User: The target is a phage protein from Staphylococcaceae: MNYFLAIFKGKETDIKIITETKVIDEKSVSVPSHNYVKSLAEEIIELSHQNNLFHNDIKGIGLNIDDPEHIGYNSVESLKNDMTSTFGFEAIIDNDYEDLLVQLMK

The starting binder is a nanobody, numbered sequentially along its chain: QLQLVESGGGLVQPGGSLRLSCAASGFDSDVLFFAWVRQPHGKGLEYIATIRRRDGSAYYSDSVKGRFTISRDNAKNTLYLQMNSLKPEDTAMYYCARLTGYTPIDEAYKGQGTQVTVSS

Here is the predicted structure of the unmutated complex.
């Protein structure tokens, strides 16, 4: 199973394509905070296409972020809704990286 | 509003070539990628090629890599698919699509399609 993973670090976001056992590819990208979800989508989709992975090859997306207000959302719920709409599957959002991975890969 | 019209399909022998066109009209500032997708008769849709709107970077599924080329003419607002070394398994209805996110393939906005048939 392939998953998208994003780790918010402020000016940069680490994006990864992962499986249960390995990282397929990864990079750090600059993602503007005021258009974060759309800009993140462009960068992650680009990374997946570089690896010949398309929507049917991806099972979910996780975002590790401590405070959604850093990217203009007033709640985790509103951010989750926007990401789910943009990526076409239920987004998992958690400030704890290990809990995020457990939820994403269930 | 973006409108997409595919053309250029037809009947071709194995080993032959075709060039598909997708005429786009209207303004579409929300598009991140354009794509070609195909649907073999009685089967599901599959992505075969994508192109990034911002810089023209192109990507291919393994089934067509090295044989097909996606390109875009921004001045004509037209997307192309050059198909070389065609095989019977390339027989399908071909659609162009716009991607404003990572939307499921069957929900992506597509044109009416153009049929490609590869047969002896």
């Amino acid at each position: 199973m392939n998953y998208f993973l994003a780790i918010f670090k402020g000016k940069e976001t680490d994006i990864k394509i992962i499986t249960e056992t390995k990282v397929i590819d990864e990079k750090s990208v600059s993602v503007p905070s005021h258009n974060y979800v759309k800009s993140l989508a462009e960068e992650i989709i680009e990374l997946s296409h570089q690896n010949n992975l398309f929507h049917n090859d991806i099972k979910g997306i996780g975002l590790n972020i401590d405070d959604p207000e850093h990217i203009g959302y007033n709640s985790v719920e509103s951010l989750k809704n926007d990401m789910t709409s943009t990526f076409g599957f239920e987004a998992i959002i958690d400030n704890d990286y290990e809990d995020l991975l457990v939820q994403l890969m269930k | 509003q973006l409108q997409l019209v595919e053309s250029g399909g037809g009947l071709v022998q194995p080993g032959g070539s075709l060039r598909l066109s997708c005429a786009a009209s209207g303004f579409d500032s929300d598009v991140l990628f354009f794509a070609w997708v195909r649907q073999p008769h009685g089967k599901g849709l599959e992505y075969i090629a994508t192109i990034r709107r911002r810089d023209g970077s192109a990507y291919y599924s393994d089934s067509v890599k090295g044989r097909f080329t996606i390109s875009r003419d921004n001045a004509k607002n037209t997307l192309y698919l050059q198909m070389n070394s065609l095989k019977p398994e390339d027989t399908a209805m071909y659609y162009c699509a716009r991607l404003t996110g990572y939307t499921p393939i069957d929900e992506a906005y597509k044109g009416q399609g153009t049929q490609v048939t590869v047969s002896s």

All structures and binding outcomes here come from computed predictions, not measurements.

The first candidate changes binder Leu32 to Arg. In which direction does binding move?

Model: Leu32 rests against the target's Lys38 and Glu42. With Arg, predicted binding deteriorates sharply. No reliable bound arrangement emerges, so there are no new contacts to inspect. Arginine might pair with Glu42, but its length and a positive charge near Lys38 may count against it. The starting binder remains the parent sequence, the best so far and the basis of the next candidate.

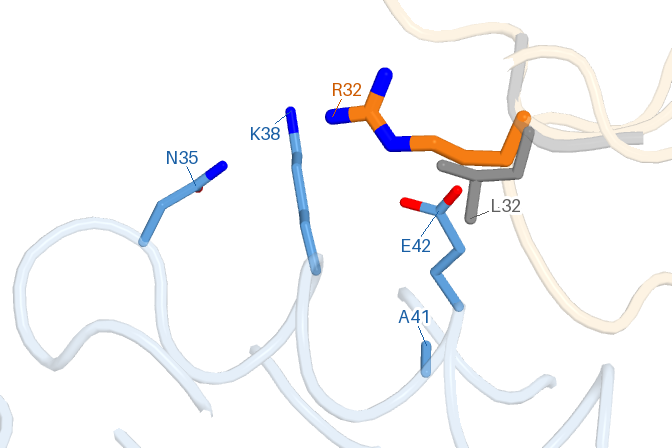
Binder Leu32 to Arg, with the old side chain in gray, the new one in orange, and target Asn35, Lys38, Ala41 and Glu42 in blue. Each close-up shows one of several predicted models, with close polar atoms joined by dashes; a bond that most other predictions lack is treated as absent in the text.

User: How do Thr50 to Gly and Tyr102 to Gln together affect the bound state?

Model: Thr50 hydrogen-bonds to target His49 and lies against it and Phe54. Tyr102 sits among target Phe4, Ile45, Phe54, His55, Ile58, Phe87 and Phe89, with hydrogen bonds to Phe54, His55 and Thr86. The bound state is predicted to be greatly destabilised, with no dependable pose. Glutamine probably fills that largely hydrophobic pocket poorly, and glycine has no side chain to offer His49, but the effects cannot be separated.

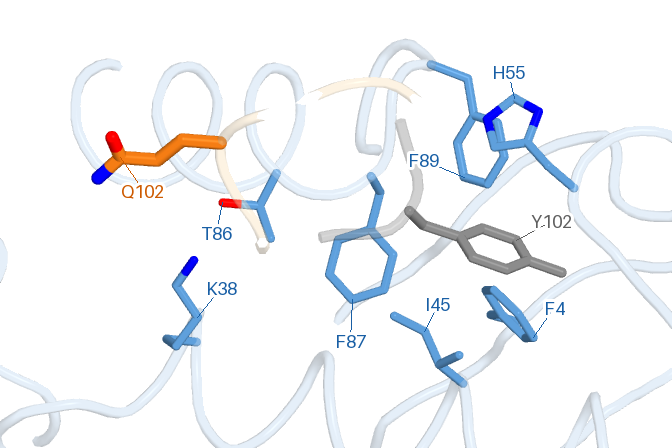
Binder Tyr102 to Gln, laid onto the parent's pose, among target residues including Phe4, Ile45, His55, Phe87 and Phe89.

User: Is Leu32 to Tyr an improvement or a regression over the parent sequence?

Model: This again replaces the leucine beside target Lys38 and Glu42. It is a large predicted regression, and the binder's placement becomes uncertain. Since arginine and tyrosine both fare badly, the position may have little room for anything larger than leucine.

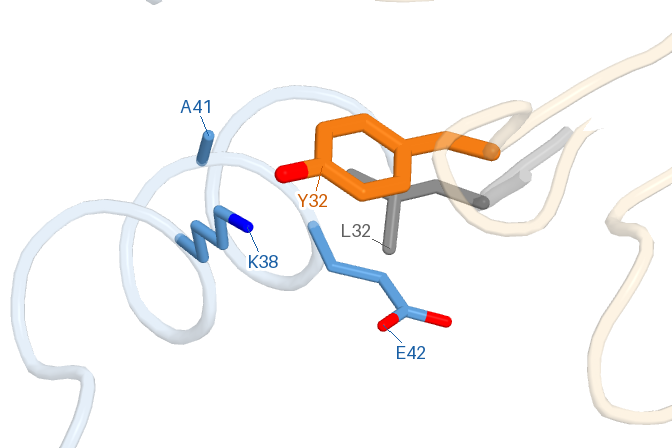
Binder Leu32 to Tyr beside target Lys38, Ala41 and Glu42.

User: Which way does binding go with Phe33 to Ile plus Pro104 to Ser?

Model: Phe33 lies along a target helix, touching Glu42, Ile45, Glu46 and His49, while Pro104 meets target His55 and Gly88. Computed binding deteriorates severely, and no convincing complex forms. The loss of a broad aromatic face, a looser binder loop, or both could be responsible.

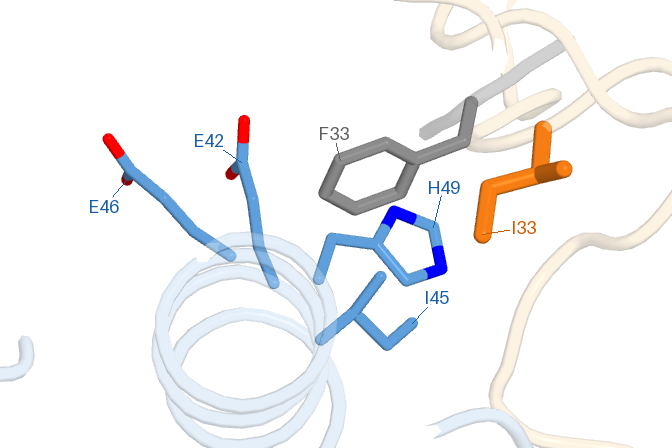
Binder Phe33 to Ile with target Glu42, Ile45, Glu46 and His49.

User: What do Thr100 to Asp and Ile105 to Pro do to the bound state?

Model: Thr100 hydrogen-bonds through its backbone to target Lys38, and Ile105 only grazes target Asn56. The modelled bound state is stabilised. Pro105 now rests on Asn56, while Asp100 makes just slight contact with Lys38. Binder Tyr102 gains a hydrogen bond to target Ser48, although binder Phe33, Asp62 and Pro104 lose their respective contacts with Glu42, Asn52 and Gly88. Proline may hold the loop in a useful shape, but neither substitution is tested alone. Both enter the parent sequence.

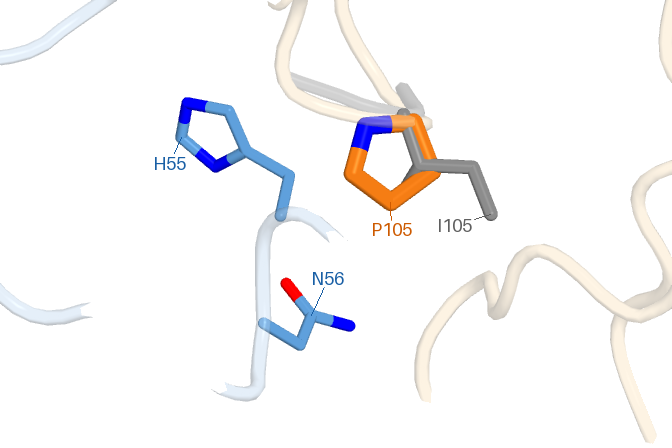
Binder Ile105 to Pro next to target His55 and Asn56.

User: How does Thr103 to Asn compare with this new parent sequence?

Model: Thr103 only brushes target His55. The candidate is a predicted improvement. Asn103 touches His55 just as lightly, but neighbouring binder Pro104 regains its contact with target Gly88. That suggests an indirect effect on loop shape, since asparagine permits backbone conformations that threonine disfavours. Asn103 is carried forward.

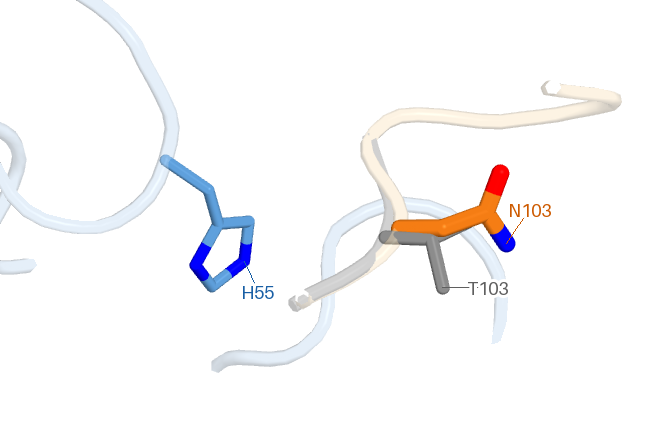
Binder Thr103 to Asn near target His55.

User: How does binding change with Phe33 to Asn and Tyr102 to Ala?

Model: Phe33 now contacts target Ile45, Glu46 and His49, and Tyr102 fills the hydrophobic pocket while bonding to Ser48. Binding is expected to deteriorate greatly. The binder finds no well-defined position, plausibly because both aromatic rings give way to much smaller side chains that bury less surface.

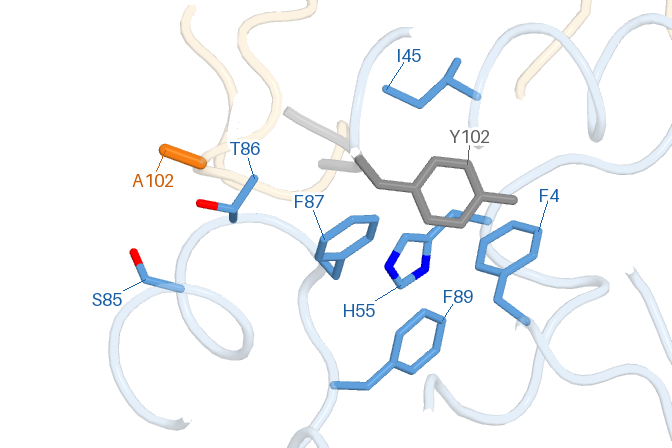
Binder Tyr102 to Ala, overlaid on the parent's pose, with target residues including Phe4, Ile45, His55 and Phe87.

User: How would you characterise the impact of Arg54 to Lys with Tyr102 to Thr on the bound state?

Model: Arg54 forms salt bridges with target Glu42 and Glu43, and Tyr102 reaches into the pocket as far as Phe4 and Ile58. The prediction is strong destabilisation. Lys54 keeps only the Glu42 bridge, and binder Phe33 regains contact with that glutamate. Thr102 still touches target Ile45, His55 and Phe87 and keeps the backbone bond to Thr86, but loses Phe4, Ile58, Phe89 and the other hydrogen bonds. An underfilled pocket seems the likelier cause, though the lysine may contribute.

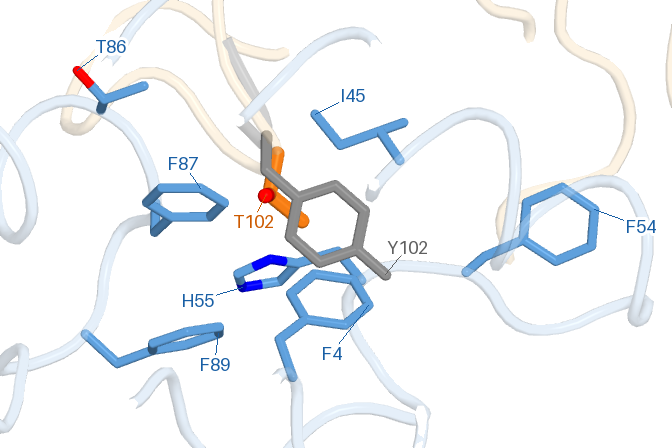
Binder Tyr102 to Thr amid target Phe4, Ile45, Phe54, His55, Thr86, Phe87 and Phe89.

User: Is Phe33 to Ser with Tyr102 to Lys a step forward or back?

Model: Phe33 covers the target helix around Ile45 and His49, and Tyr102 occupies the adjoining pocket. This is a major step back in predicted binding, without a trustworthy pose. Lysine is long, but burying its charge among phenylalanines is probably costly, and serine can replace little of a ring's surface.

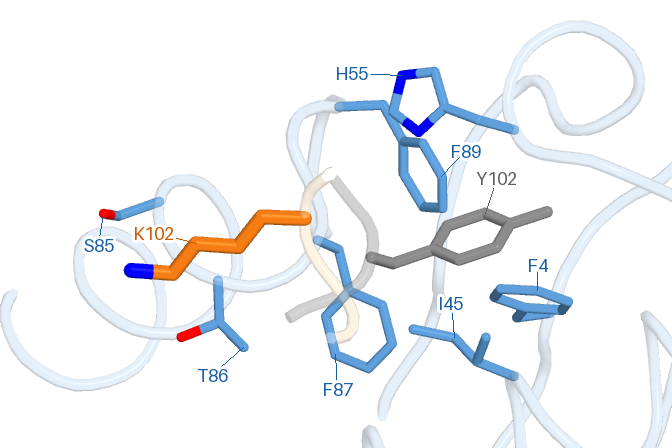
Binder Tyr102 to Lys with target residues including Phe4, Ile45, His55, Phe87 and Phe89.

User: In which direction do Leu32 to Arg and Tyr102 to Ser take binding?

Model: Leu32 still leans on target Lys38 and Glu42, and Tyr102 supplies both packing and hydrogen bonds in the pocket. Predicted binding falls steeply, leaving the complex unresolved. Arg32 is already unfavourable alone in the starting binder, so this candidate says little about serine itself.

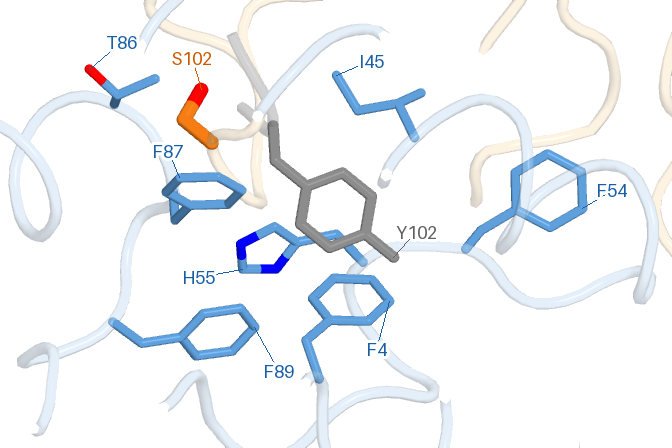
Binder Tyr102 to Ser, placed on the parent's pose, near target residues including Phe4, Ile45, Phe54 and His55.

User: What happens to the bound state with Leu32 to Phe and Tyr102 to Gln?

Model: The same contacts are involved, target Lys38 and Glu42 for the leucine and the pocket for the tyrosine. The computed bound state is heavily destabilised, and no clear binding mode appears. Phenylalanine may crowd position 32 and glutamine lacks a ring for the pocket, so either could account for it.

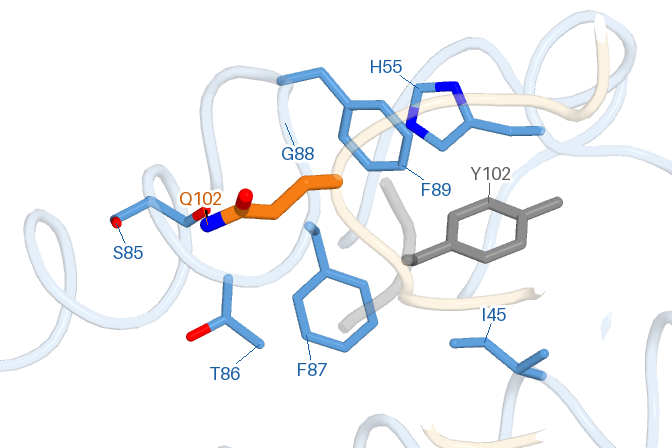
Binder Tyr102 to Gln beside target residues including Ile45, His55, Thr86, Phe87 and Phe89.

User: Is Arg54 to Tyr with Ala58 to Thr an improvement or a regression?

Model: Arg54 pairs with target Glu42 and Glu43, whereas Ala58 has no consistent contact with the target. The prediction is an improvement. Tyr54 merely skims Glu42, and Thr58 also makes no lasting contact. Elsewhere, the backbone of binder Leu45 gains a hydrogen bond to target Asn56, and Tyr102 settles against target Ser48. The salt bridges at position 54 appear dispensable, but the local contacts do not explain the gain or show which substitution provides it. Both join the parent sequence.

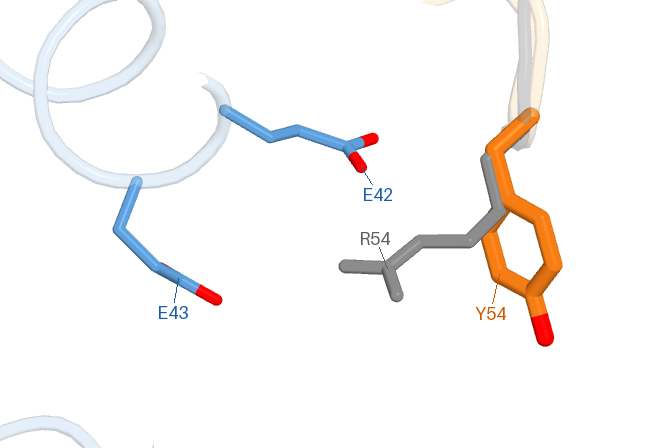
Binder Arg54 to Tyr with target Glu42 and Glu43.

User: Does binding rise or fall with Pro104 to Gly?

Model: Pro104 sits against target His55 and Gly88. Modelled binding falls a long way. Gly104 hardly reaches His55, and the newly gained contacts of binder Leu45 with Asn56 and of Tyr102 packing against Ser48 disappear. Replacing the most constrained residue with the most flexible probably costs both direct packing and support for the loop.

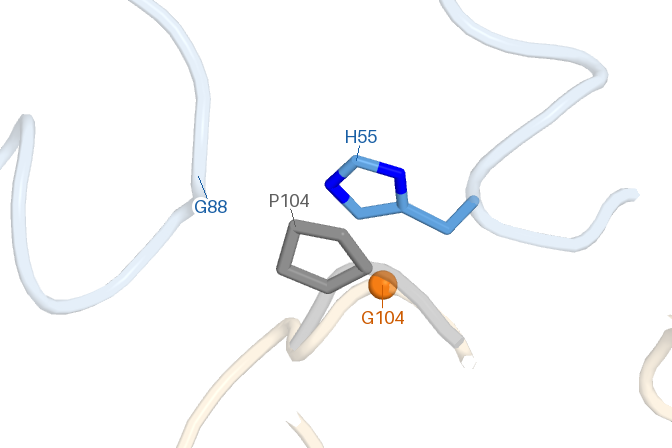
Binder Pro104 to Gly beside target His55 and Gly88.

User: How does Asn103 to Ile affect the bound state?

Model: Asn103 has only a glancing contact with target His55. The bound state is predicted to be destabilised, though less severely than in the previous candidate. Ile103 makes the same faint contact, while binder Pro104 loses target Gly88. Isoleucine, like threonine, branches close to the backbone, which may not suit this part of the loop.

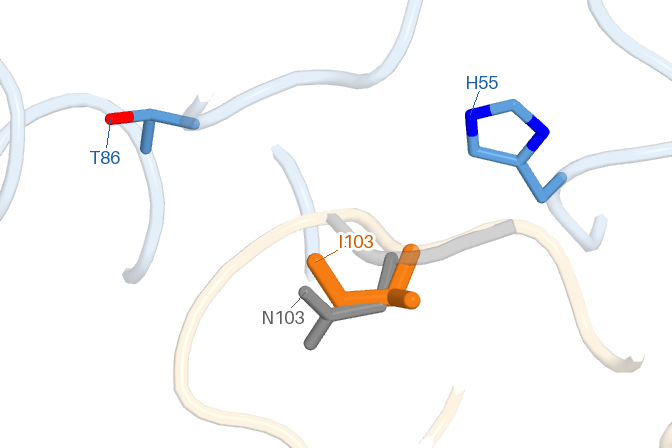
Binder Asn103 to Ile near target His55 and Thr86.

User: Where does Tyr102 to Trp with Asn103 to Thr stand against the parent sequence?

Model: Tyr102 fills the pocket and hydrogen-bonds to target Ser48 and the backbone of Phe54 and His55, while Asn103 brushes His55. The candidate is a large predicted regression. Trp102 keeps the packing and adds Phe54, but loses those side-chain hydrogen bonds. Thr103 still grazes His55, and binder Pro105 comes away from target Asn56. The tyrosine hydroxyl may matter, although the change at 103 prevents a firm conclusion.

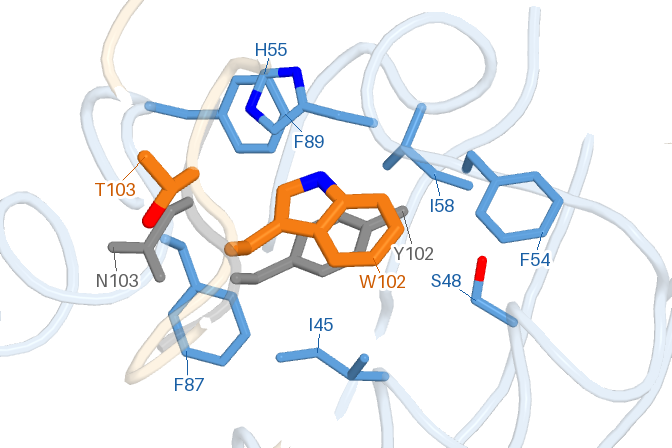
Binder Tyr102 to Trp and Asn103 to Thr with target residues including Ile45, Ser48, Phe54, His55 and Ile58.

User: Which way does binding shift with Ser57 to Lys and Pro104 to Leu?

Model: Ser57 lightly touches target Glu46, and Pro104 rests on His55 and Gly88. Expected binding deteriorates drastically. With no credible pose, nothing shows whether lysine reaches Glu46. Losing the proline's constraint would fit the glycine result, but Lys57 could also be at fault.

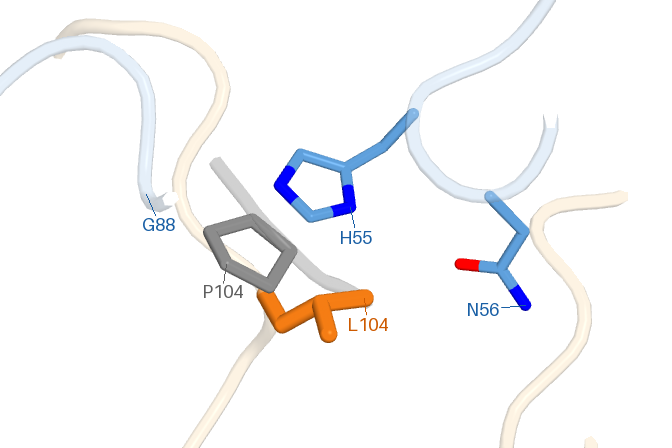
Binder Pro104 to Leu next to target His55, Asn56 and Gly88.

User: What is the impact of Thr50 to Lys and Gly101 to Ile on the bound state?

Model: Thr50 engages target His49 and Phe54, and Gly101 lies just within reach of target Ile45 and Thr86. The modelled bound state is greatly destabilised, and its geometry is uncertain. Both substitutions put a larger side chain close to the target, so crowding at either site is a reasonable guess.

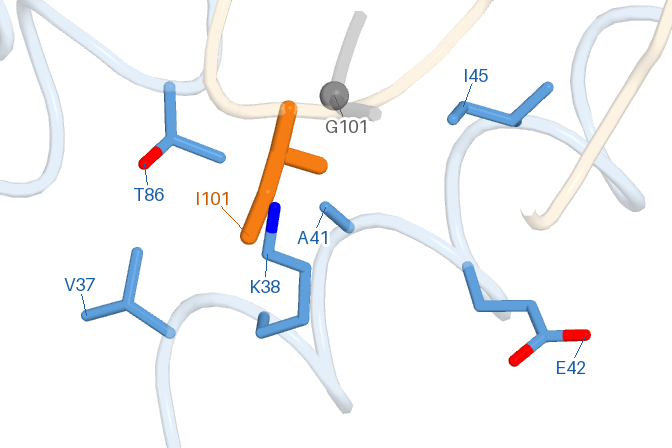
Binder Gly101 to Ile, superimposed on the parent's pose, with target Val37, Lys38, Ala41, Glu42, Ile45 and Thr86.

User: Is Asn103 to Thr on its own an improvement or a regression?

Model: Asn103 scarcely contacts target His55. Restoring threonine is a large regression in computed binding. Thr103 is equally peripheral, binder Tyr102 adds packing against target Phe54, and binder Leu45 loses its bond to Asn56. These small shifts hardly explain the size of the drop, so loop conformation is again the suspect. It also means that the earlier tryptophan candidate's result cannot be pinned on Trp102.

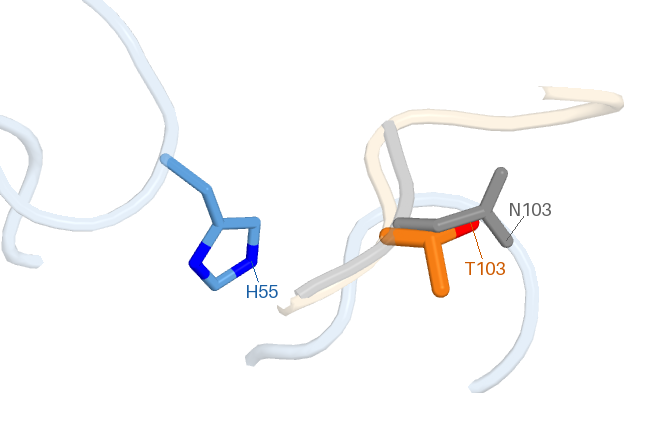
Binder Asn103 to Thr beside target His55.

User: How does binding respond to Leu32 to Tyr with Thr50 to Val?

Model: Leu32 contacts target Lys38 and Glu42, while Thr50 touches Phe54 and hydrogen-bonds to His49. Predicted binding deteriorates sharply, with no settled arrangement. Valine resembles threonine in shape but lacks its hydroxyl. However, Tyr32 alone is very unfavourable in the starting binder, so the cost of valine remains unknown.

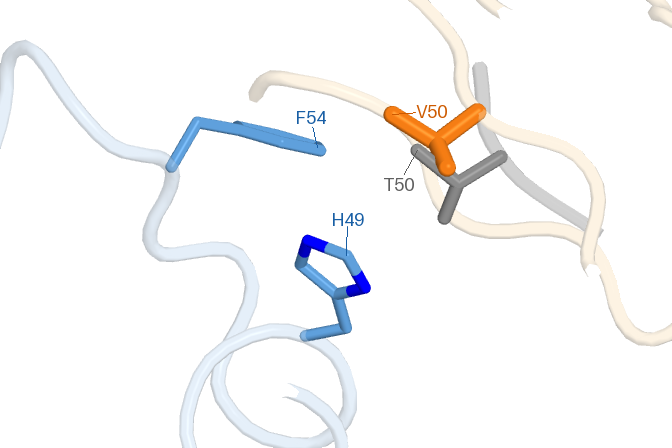
Binder Thr50 to Val with target His49 and Phe54.

User: Which candidate ranks highest overall, and what does this target want from a binder?

Model: The highest ranked carries Arg54 to Tyr, Ala58 to Thr, Thr100 to Asp, Thr103 to Asn and Ile105 to Pro. It is predicted to bind far better than the starting binder, with a confidently modelled interface.

Its sequence is: QLQLVESGGGLVQPGGSLRLSCAASGFDSDVLFFAWVRQPHGKGLEYIATIRRYDGSTYYSDSVKGRFTISRDNAKNTLYLQMNSLKPEDTAMYYCARLDGYNPPDEAYKGQGTQVTVSS

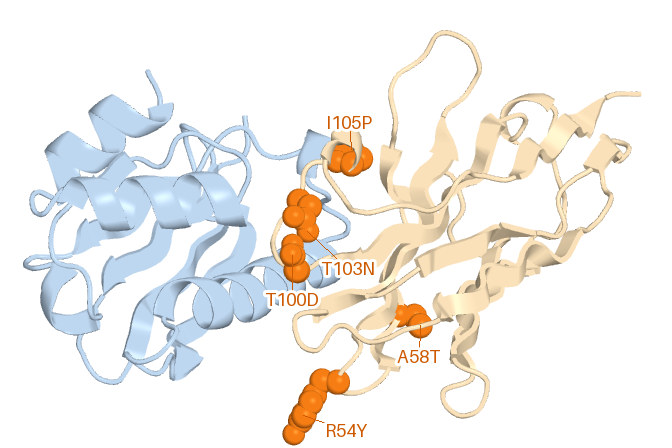
The whole final complex, with the target in pale blue, the binder in pale orange and the side chains that differ from the start as orange spheres.

The predictions favour a tyrosine at binder position 102. Its ring fills the pocket lined by target Phe4, Ile45, His55, Ile58, Phe87 and Phe89, its hydroxyl bonds to Ser48 and the backbone of Phe54 and His55, and its own backbone pairs with Thr86. Every candidate replacing it ranks far lower, although each also carries another substitution.

The surrounding binder loop seems to need the right shape. Asn103 is preferred despite minimal contact, and Pro104 rests on target His55 and Gly88. Pro105, against target Asn56, is favoured jointly with Asp100, whose backbone bonds to target Lys38 in the final complex.

Along the target helix, the favoured binder has a medium-sized aliphatic Leu32 against Lys38 and Glu42, an aromatic Phe33 over Ile45 and His49, and a small polar Thr50 bonding to His49. Binder Arg52 forms salt bridges with target Glu42 and Glu46, Tyr59 bonds to Glu46, and Tyr47 covers target Phe54, though none of these three is varied. Binder position 54 does not appear to need a positive charge.

The predictions most directly argue against arginine or tyrosine at 32, threonine or isoleucine at 103, and glycine at 104. On the weaker evidence of paired substitutions, they also discourage removing the aromatic rings at 33 and 102 or adding bulk at 50 and 101.